# Nanobody mutations at an acidic and aromatic site on Immunity protein 51

The site on Immunity protein 51 from Streptosporangiaceae posed a mixed chemical problem. Its aromatic and aliphatic side chains, which favor burial, lay among carboxylates, which are costly to remove from water without a polar partner. A binder had to accommodate both.

Variants of a 119-residue nanobody were each compared with the parent sequence, meaning the best design up to that point. Every structure and binding effect described here was computed, not measured. Residues are numbered sequentially along each chain, without an antibody numbering scheme.

Target sequence: MIAFDGIFYRITDPEFEMTIPAWDGHEPDTADEADATITFRDGSRRYATFMTMDVVRRNMDKNVRTGECLGGRYFWCSDLIIIRDAGFDSMAAAIRDLISSGDIEGACGLLAPDDDDGEK

Starting nanobody: QVQLQESGGGLVQPGGSLRLSCAASGFIDKGNILSWVRQAPGEGREWVSSIAVASRLTYYADSVKGRFTIARDNVKNTLYLLMDSLKSDDTAVYYCARRSLTTGASESWGQGTQVTVSS

## 1. Arg56Ile

Following Arg56Ile in CDR2, the nanobody was predicted to bind about as tightly as the parent sequence. Arginine had lain against target Trp76 and hydrogen-bonded to its backbone, whereas isoleucine found no lasting partner. The pose shifted, costing binder Ala54 its backbone hydrogen bond to target Ser78 and binder Tyr59 its contacts with target Glu33. New packing may have compensated, as binder Trp47 and Ser50 met target Trp23 and binder Ala52 met target Asp35. The mutation was not kept.

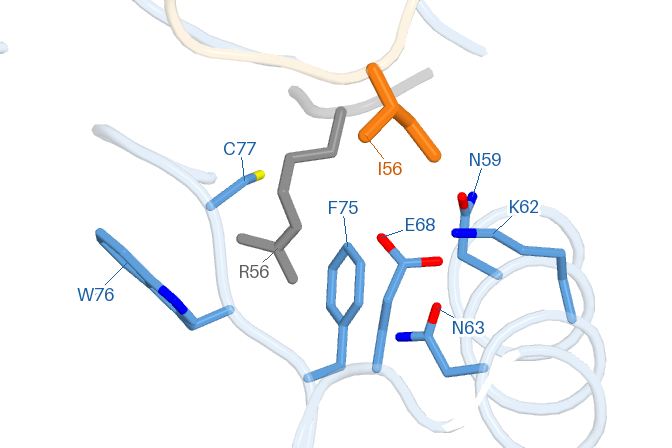
Arg56Ile is shown near target Phe75, Trp76 and Cys77, with the old side chain gray, the new one orange and target residues blue. Only one of the repeated predictions is pictured each time, with dashes for its possible hydrogen bonds; some don't hold up in repeat predictions, and the text doesn't count them.

## 2. Leu57Tyr

Leu57Tyr in CDR2 made predicted binding weaker. Leucine had rested against target Glu33 and Met51, but the tyrosine candidate could not be placed with confidence. A longer, rigid aromatic side chain may have fitted that surface poorly, and leucine stayed.

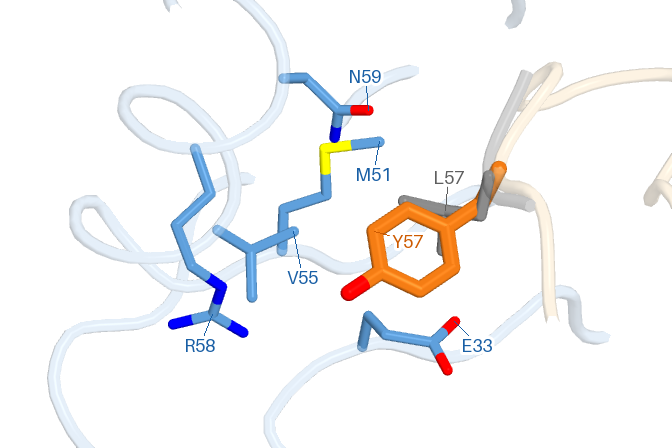
Leu57Tyr is shown with target Glu33, Met51 and Val55.

## 3. Tyr59Ile

After Tyr59Ile in CDR2, the modelled binder held the target more loosely than the parent sequence did. Tyrosine had packed against target Trp23 and Glu33 and hydrogen-bonded to the latter. Isoleucine offers neither a flat ring nor a hydroxyl, which may explain why no reliable pose emerged. Tyrosine was retained.

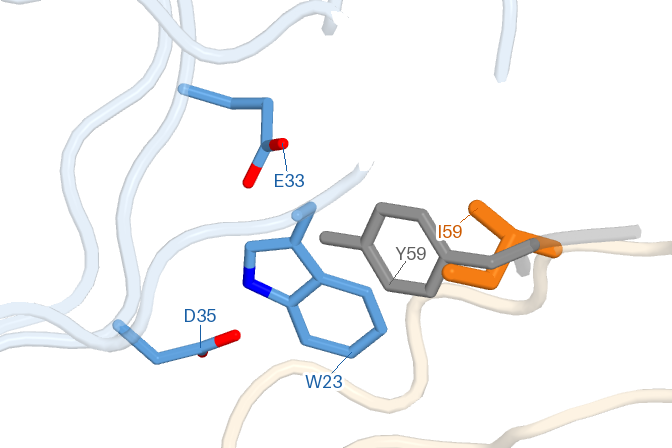
Tyr59Ile is shown with target Trp23, Glu33 and Asp35.

## 4. Ser106Gly

Following Ser106Gly in CDR3, the candidate was expected to bind about as well as the parent sequence. Serine had only grazed target Asp117, so little was apparently lost when glycine made no consistent contact. Binder Ser50 and Ser55 gained packing against target Trp23 and Thr49, respectively, and binder Tyr59 gained a hydrogen bond to target Asp35. These additions brought no clear advantage, and serine stayed.

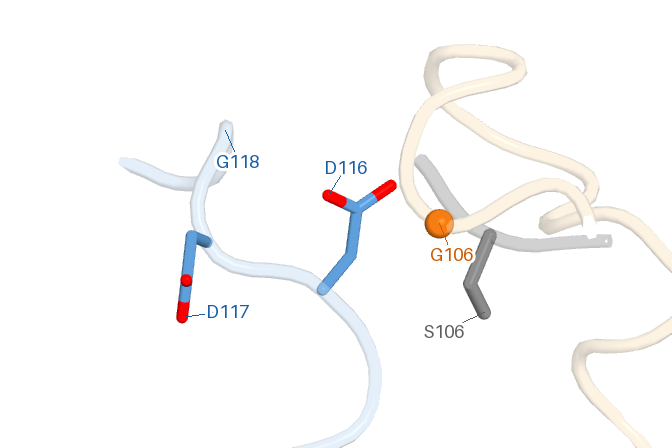
Ser106Gly is shown with target Asp116, Asp117 and Gly118.

## 5. Ser55Thr

Ser55Thr in CDR2 weakened computed binding. Serine had hydrogen-bonded to target Asp35. Threonine preserves the hydroxyl, yet the candidate had no convincing binding geometry and was set aside. Its extra methyl group may have crowded the interface or turned the hydroxyl away.

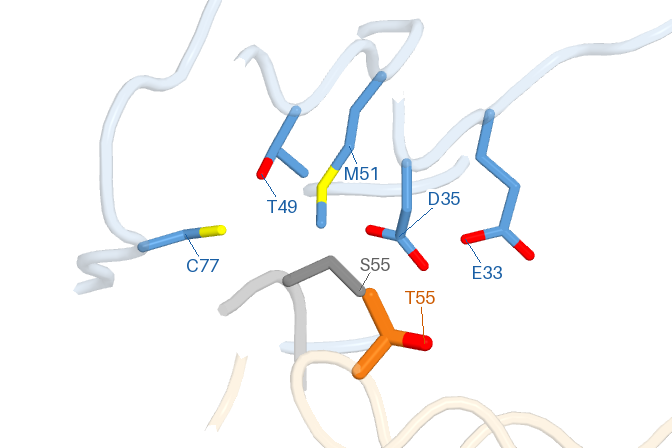
Ser55Thr is shown with target Asp35, Thr49 and Met51.

## 6. Leu57Trp

After Leu57Trp, the binder's predicted hold was looser than that of the parent sequence. No dependable arrangement replaced leucine's packing against target Glu33 and Met51, and the mutation was dropped. Together with the tyrosine result, this suggested that the position had little room for large aromatic rings.

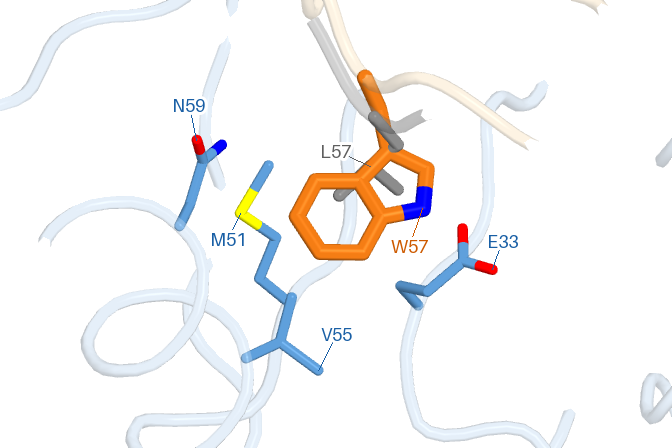
Leu57Trp is shown with target Glu33, Met51, Val55 and Asn59.

## 7. Ala54Leu

Following Ala54Leu in CDR2, the nanobody was predicted to bind less tightly. Alanine had sat against target Tyr47 while its backbone hydrogen-bonded to that of target Ser78. So close an approach probably left too little space for leucine, although the candidate's pose was too uncertain to confirm a clash. Alanine was kept.

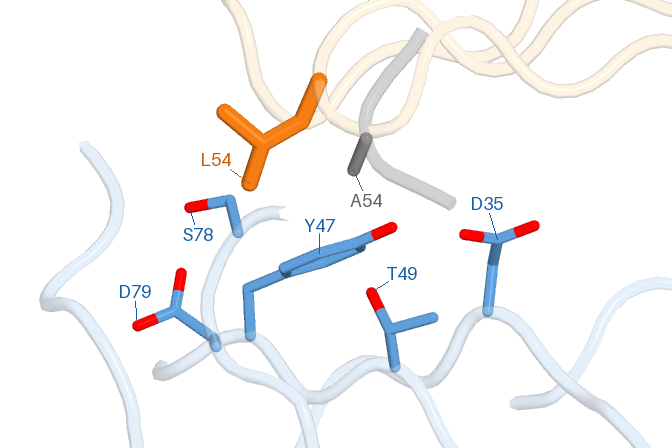
Ala54Leu is shown with target Tyr47, Thr49 and Ser78.

## 8. Tyr59Ser

Tyr59Ser made modelled binding weaker. The candidate lacked a well-defined pose and was discarded. Serine has a hydroxyl but was presumably too short to reproduce tyrosine's contacts with target Trp23 and Glu33. Because isoleucine had also fallen short, neither hydrophobicity nor a hydroxyl alone appeared sufficient here.

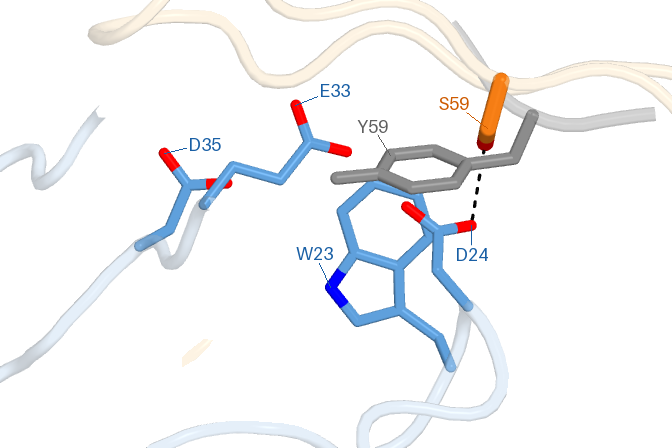
Tyr59Ser is shown with target Trp23, Asp24, Glu33 and Asp35.

## 9. Ser55Lys

After Ser55Lys, the binder was expected to hold on more loosely than the parent sequence. Lysine could in principle have replaced serine's hydrogen bond to target Asp35 with a salt bridge, but no trustworthy complex was obtained. As with threonine, added bulk was a plausible cause, and serine remained.

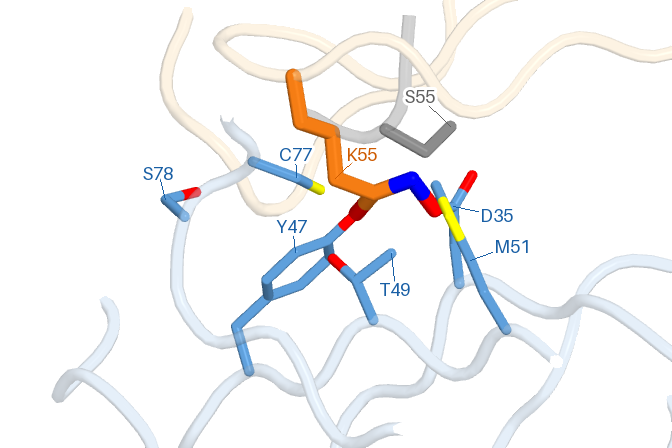
Ser55Lys is shown with target Asp35, Tyr47 and Thr49.

## 10. Asp29Ser

Following Asp29Ser in CDR1, the nanobody was predicted to bind more tightly. Aspartate had made no persistent contact, whereas serine packed against target Asp115 and hydrogen-bonded to its backbone. Removing a negative charge probably eased the approach to this acidic loop. The pose also shifted, bringing binder Ile33 against target Pro21, and binder Trp47 and Ser50 against target Trp23. This candidate became the parent sequence.

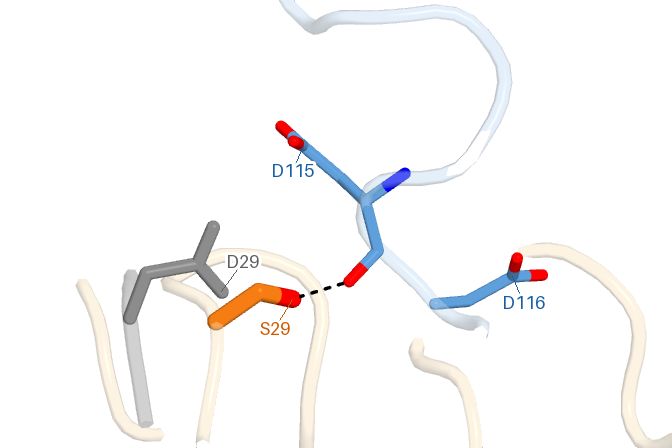
Asp29Ser is shown with target Asp115 and Asp116.

## 11. Phe27Tyr

Phe27Tyr in CDR1 made no appreciable difference to computed binding. Phenylalanine had no regular partner on the target, and tyrosine merely brushed target Asp115. The added hydroxyl seemed too peripheral to matter, and the mutation was not carried forward.

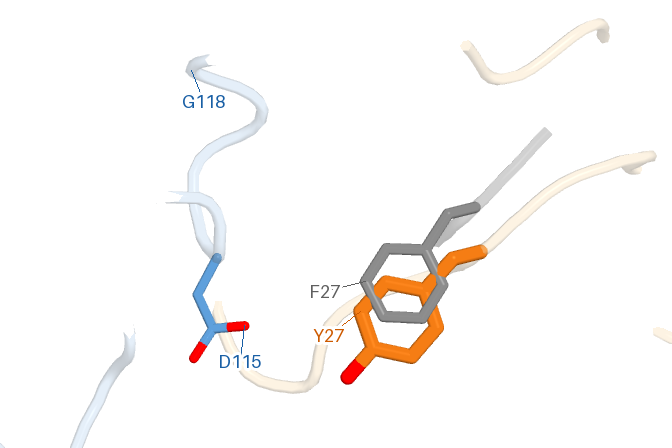
Phe27Tyr is shown with target Asp115 and Gly118.

## 12. Lys30Ser

After Lys30Ser in CDR1, the modelled binder held the target far more loosely than the parent sequence did. Lysine had formed a salt bridge with target Asp79 and packed against target Leu111. Serine lacks both the charge and the long hydrocarbon stem, and the candidate could not be positioned reliably. The combined loss probably explained the large penalty, and lysine was retained.

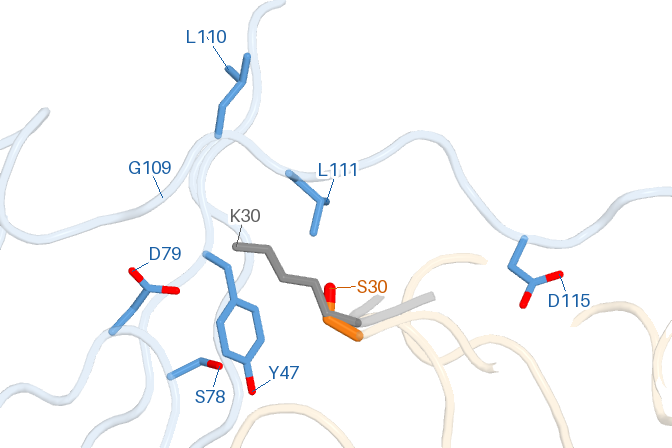
Lys30Ser is shown with target Tyr47, Asp79 and Leu111.

## 13. Phe27Trp

Following Phe27Trp, the candidate was predicted to bind about as tightly as the parent sequence. Tryptophan hydrogen-bonded to target Asp115, where phenylalanine had made no sustained contact. An exposed hydrogen bond competes with water, which may explain the lack of benefit. Phenylalanine stayed.

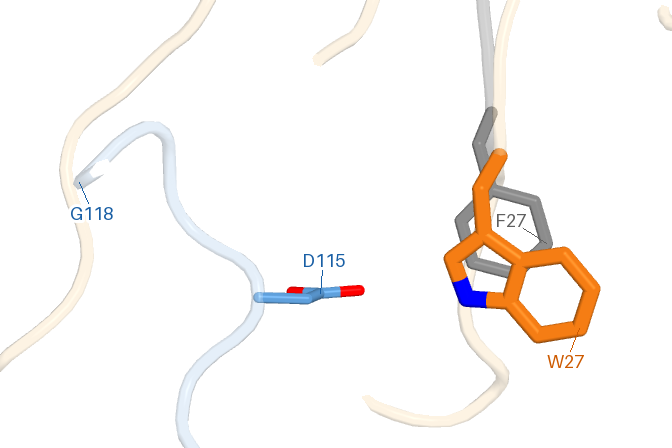
Phe27Trp is shown with target Asp115 and Gly118.

## 14. Arg98Glu

Arg98Glu in CDR3 made predicted binding weaker. In the parent sequence, arginine had made only glancing contact with target Asp116, Asp117 and Gly118. The glutamate candidate gave no credible pose and was rejected. Charges act beyond direct contact, so the reversal probably turned attraction to the acidic loop into repulsion.

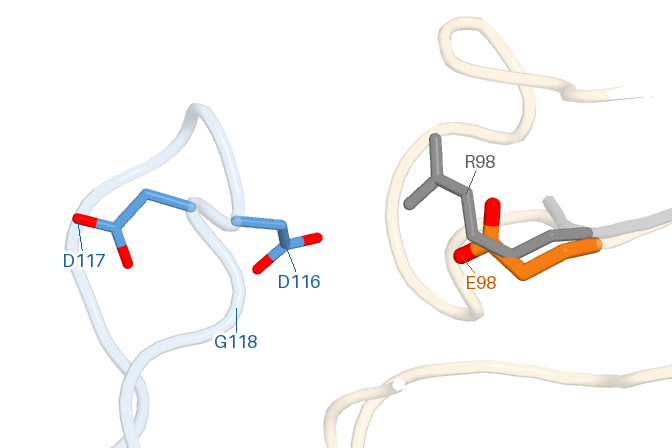
Arg98Glu is shown with target Asp116, Asp117 and Gly118.

## 15. Gly31Ala

After Gly31Ala in CDR1, the binder was predicted to hold the target far more tightly than the parent sequence did. Glycine had scarcely reached target Asp116, whereas alanine packed against target Tyr47 and Leu111. The methyl group probably filled a small hydrophobic gap and may also have stiffened the loop.

Elsewhere, binder Ser55 gained a hydrogen bond from its backbone to target Asp35, while binder Tyr59 lost its bond to that residue. Binder Leu101 met target Phe8, and binder Thr102 exchanged a hydrogen bond with target Arg45 for packing. This candidate became the parent sequence.

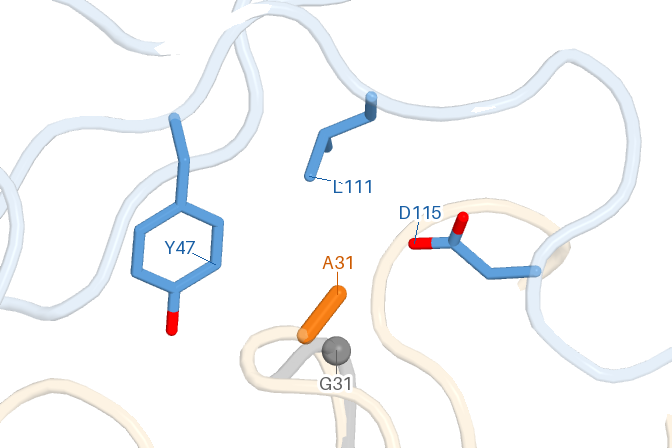
Gly31Ala is shown with target Tyr47, Leu111 and Asp115.

## 16. Ser50Thr

Following Ser50Thr in CDR2, the nanobody was expected to bind less tightly. Both side chains lay against target Trp23, but with threonine present, binder framework residue Trp47 lost its contact with that ring. Binder Asp62 also came close to the like-charged target Asp24. These costs apparently outweighed a restored hydrogen bond between binder Thr102 and target Arg45, and serine was kept.

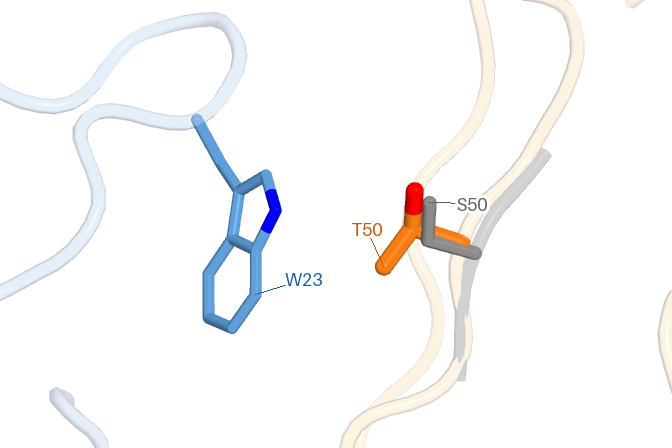
Ser50Thr is shown with target Trp23.

## 17. Ser106Lys

Ser106Lys left computed binding essentially unchanged. Neither serine nor lysine engaged the target consistently, despite the acidic loop nearby. Like the glycine result, this suggested a position that contributed little, and the mutation was not adopted.

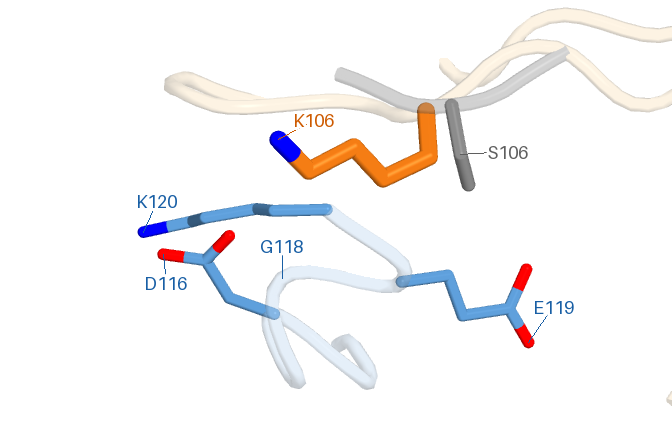
Ser106Lys is shown with target Asp116, Glu119 and Lys120.

## 18. Lys30Arg

After Lys30Arg, the binder's modelled hold was looser than that of the parent sequence. Arginine kept the salt bridge to target Asp79 and the contact with target Leu111, and added hydrogen bonds to the backbone of target Gly109 and Leu110. However, lysine's packing against target Tyr47 disappeared, as did the backbone bond between binder Ala54 and target Ser78. Shape therefore seemed to matter alongside charge, and lysine remained.

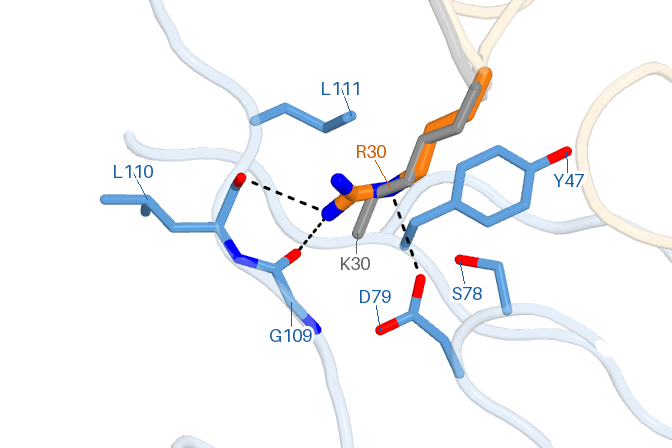
Lys30Arg is shown with target Tyr47, Asp79, Gly109, Leu110 and Leu111.

## The resulting design

The best design carried Asp29Ser and Gly31Ala. It was predicted to bind far better than the starting nanobody, although confidence in its modelled interface was only moderate.

Final nanobody: QVQLQESGGGLVQPGGSLRLSCAASGFISKANILSWVRQAPGEGREWVSSIAVASRLTYYADSVKGRFTIARDNVKNTLYLLMDSLKSDDTAVYYCARRSLTTGASESWGQGTQVTVSS

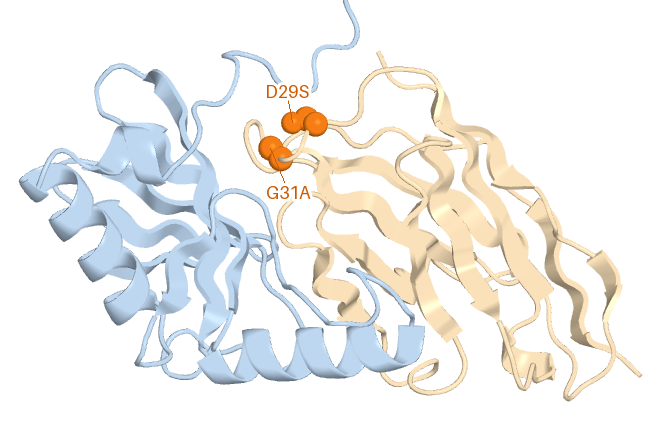
The whole final complex is shown with the target pale blue, the binder pale orange and the side chains changed by Asp29Ser and Gly31Ala as orange spheres.

## What the predictions favored

In CDR1, the predictions favored lysine at binder position 30, paired with target Asp79, and alanine at 31, with both packing against target Tyr47 and Leu111. Beside the target's acidic loop, they preferred neutral serine at binder position 29 and arginine at 98 to acidic side chains.

In CDR2, they favored small residues at 54 and 55: alanine against target Tyr47 and serine bonded to target Asp35. Binder position 57 suited aliphatic leucine against target Glu33 and Met51, and 59 suited tyrosine's ring and hydroxyl at target Trp23 and Glu33. Binder Ile33, Trp47 and a small Ser50 also surrounded target Trp23. In CDR3, Leu101, which was never varied, covered target Phe8, Pro21, Asp35 and Tyr47.

The mutations tried at binder positions 27, 56 and 106 made little predicted difference. The changes to avoid were negative charge at 29 or 98, added bulk at 50, 54, 55 or 57, loss of the tyrosine at 59, and replacement of Lys30, even by arginine.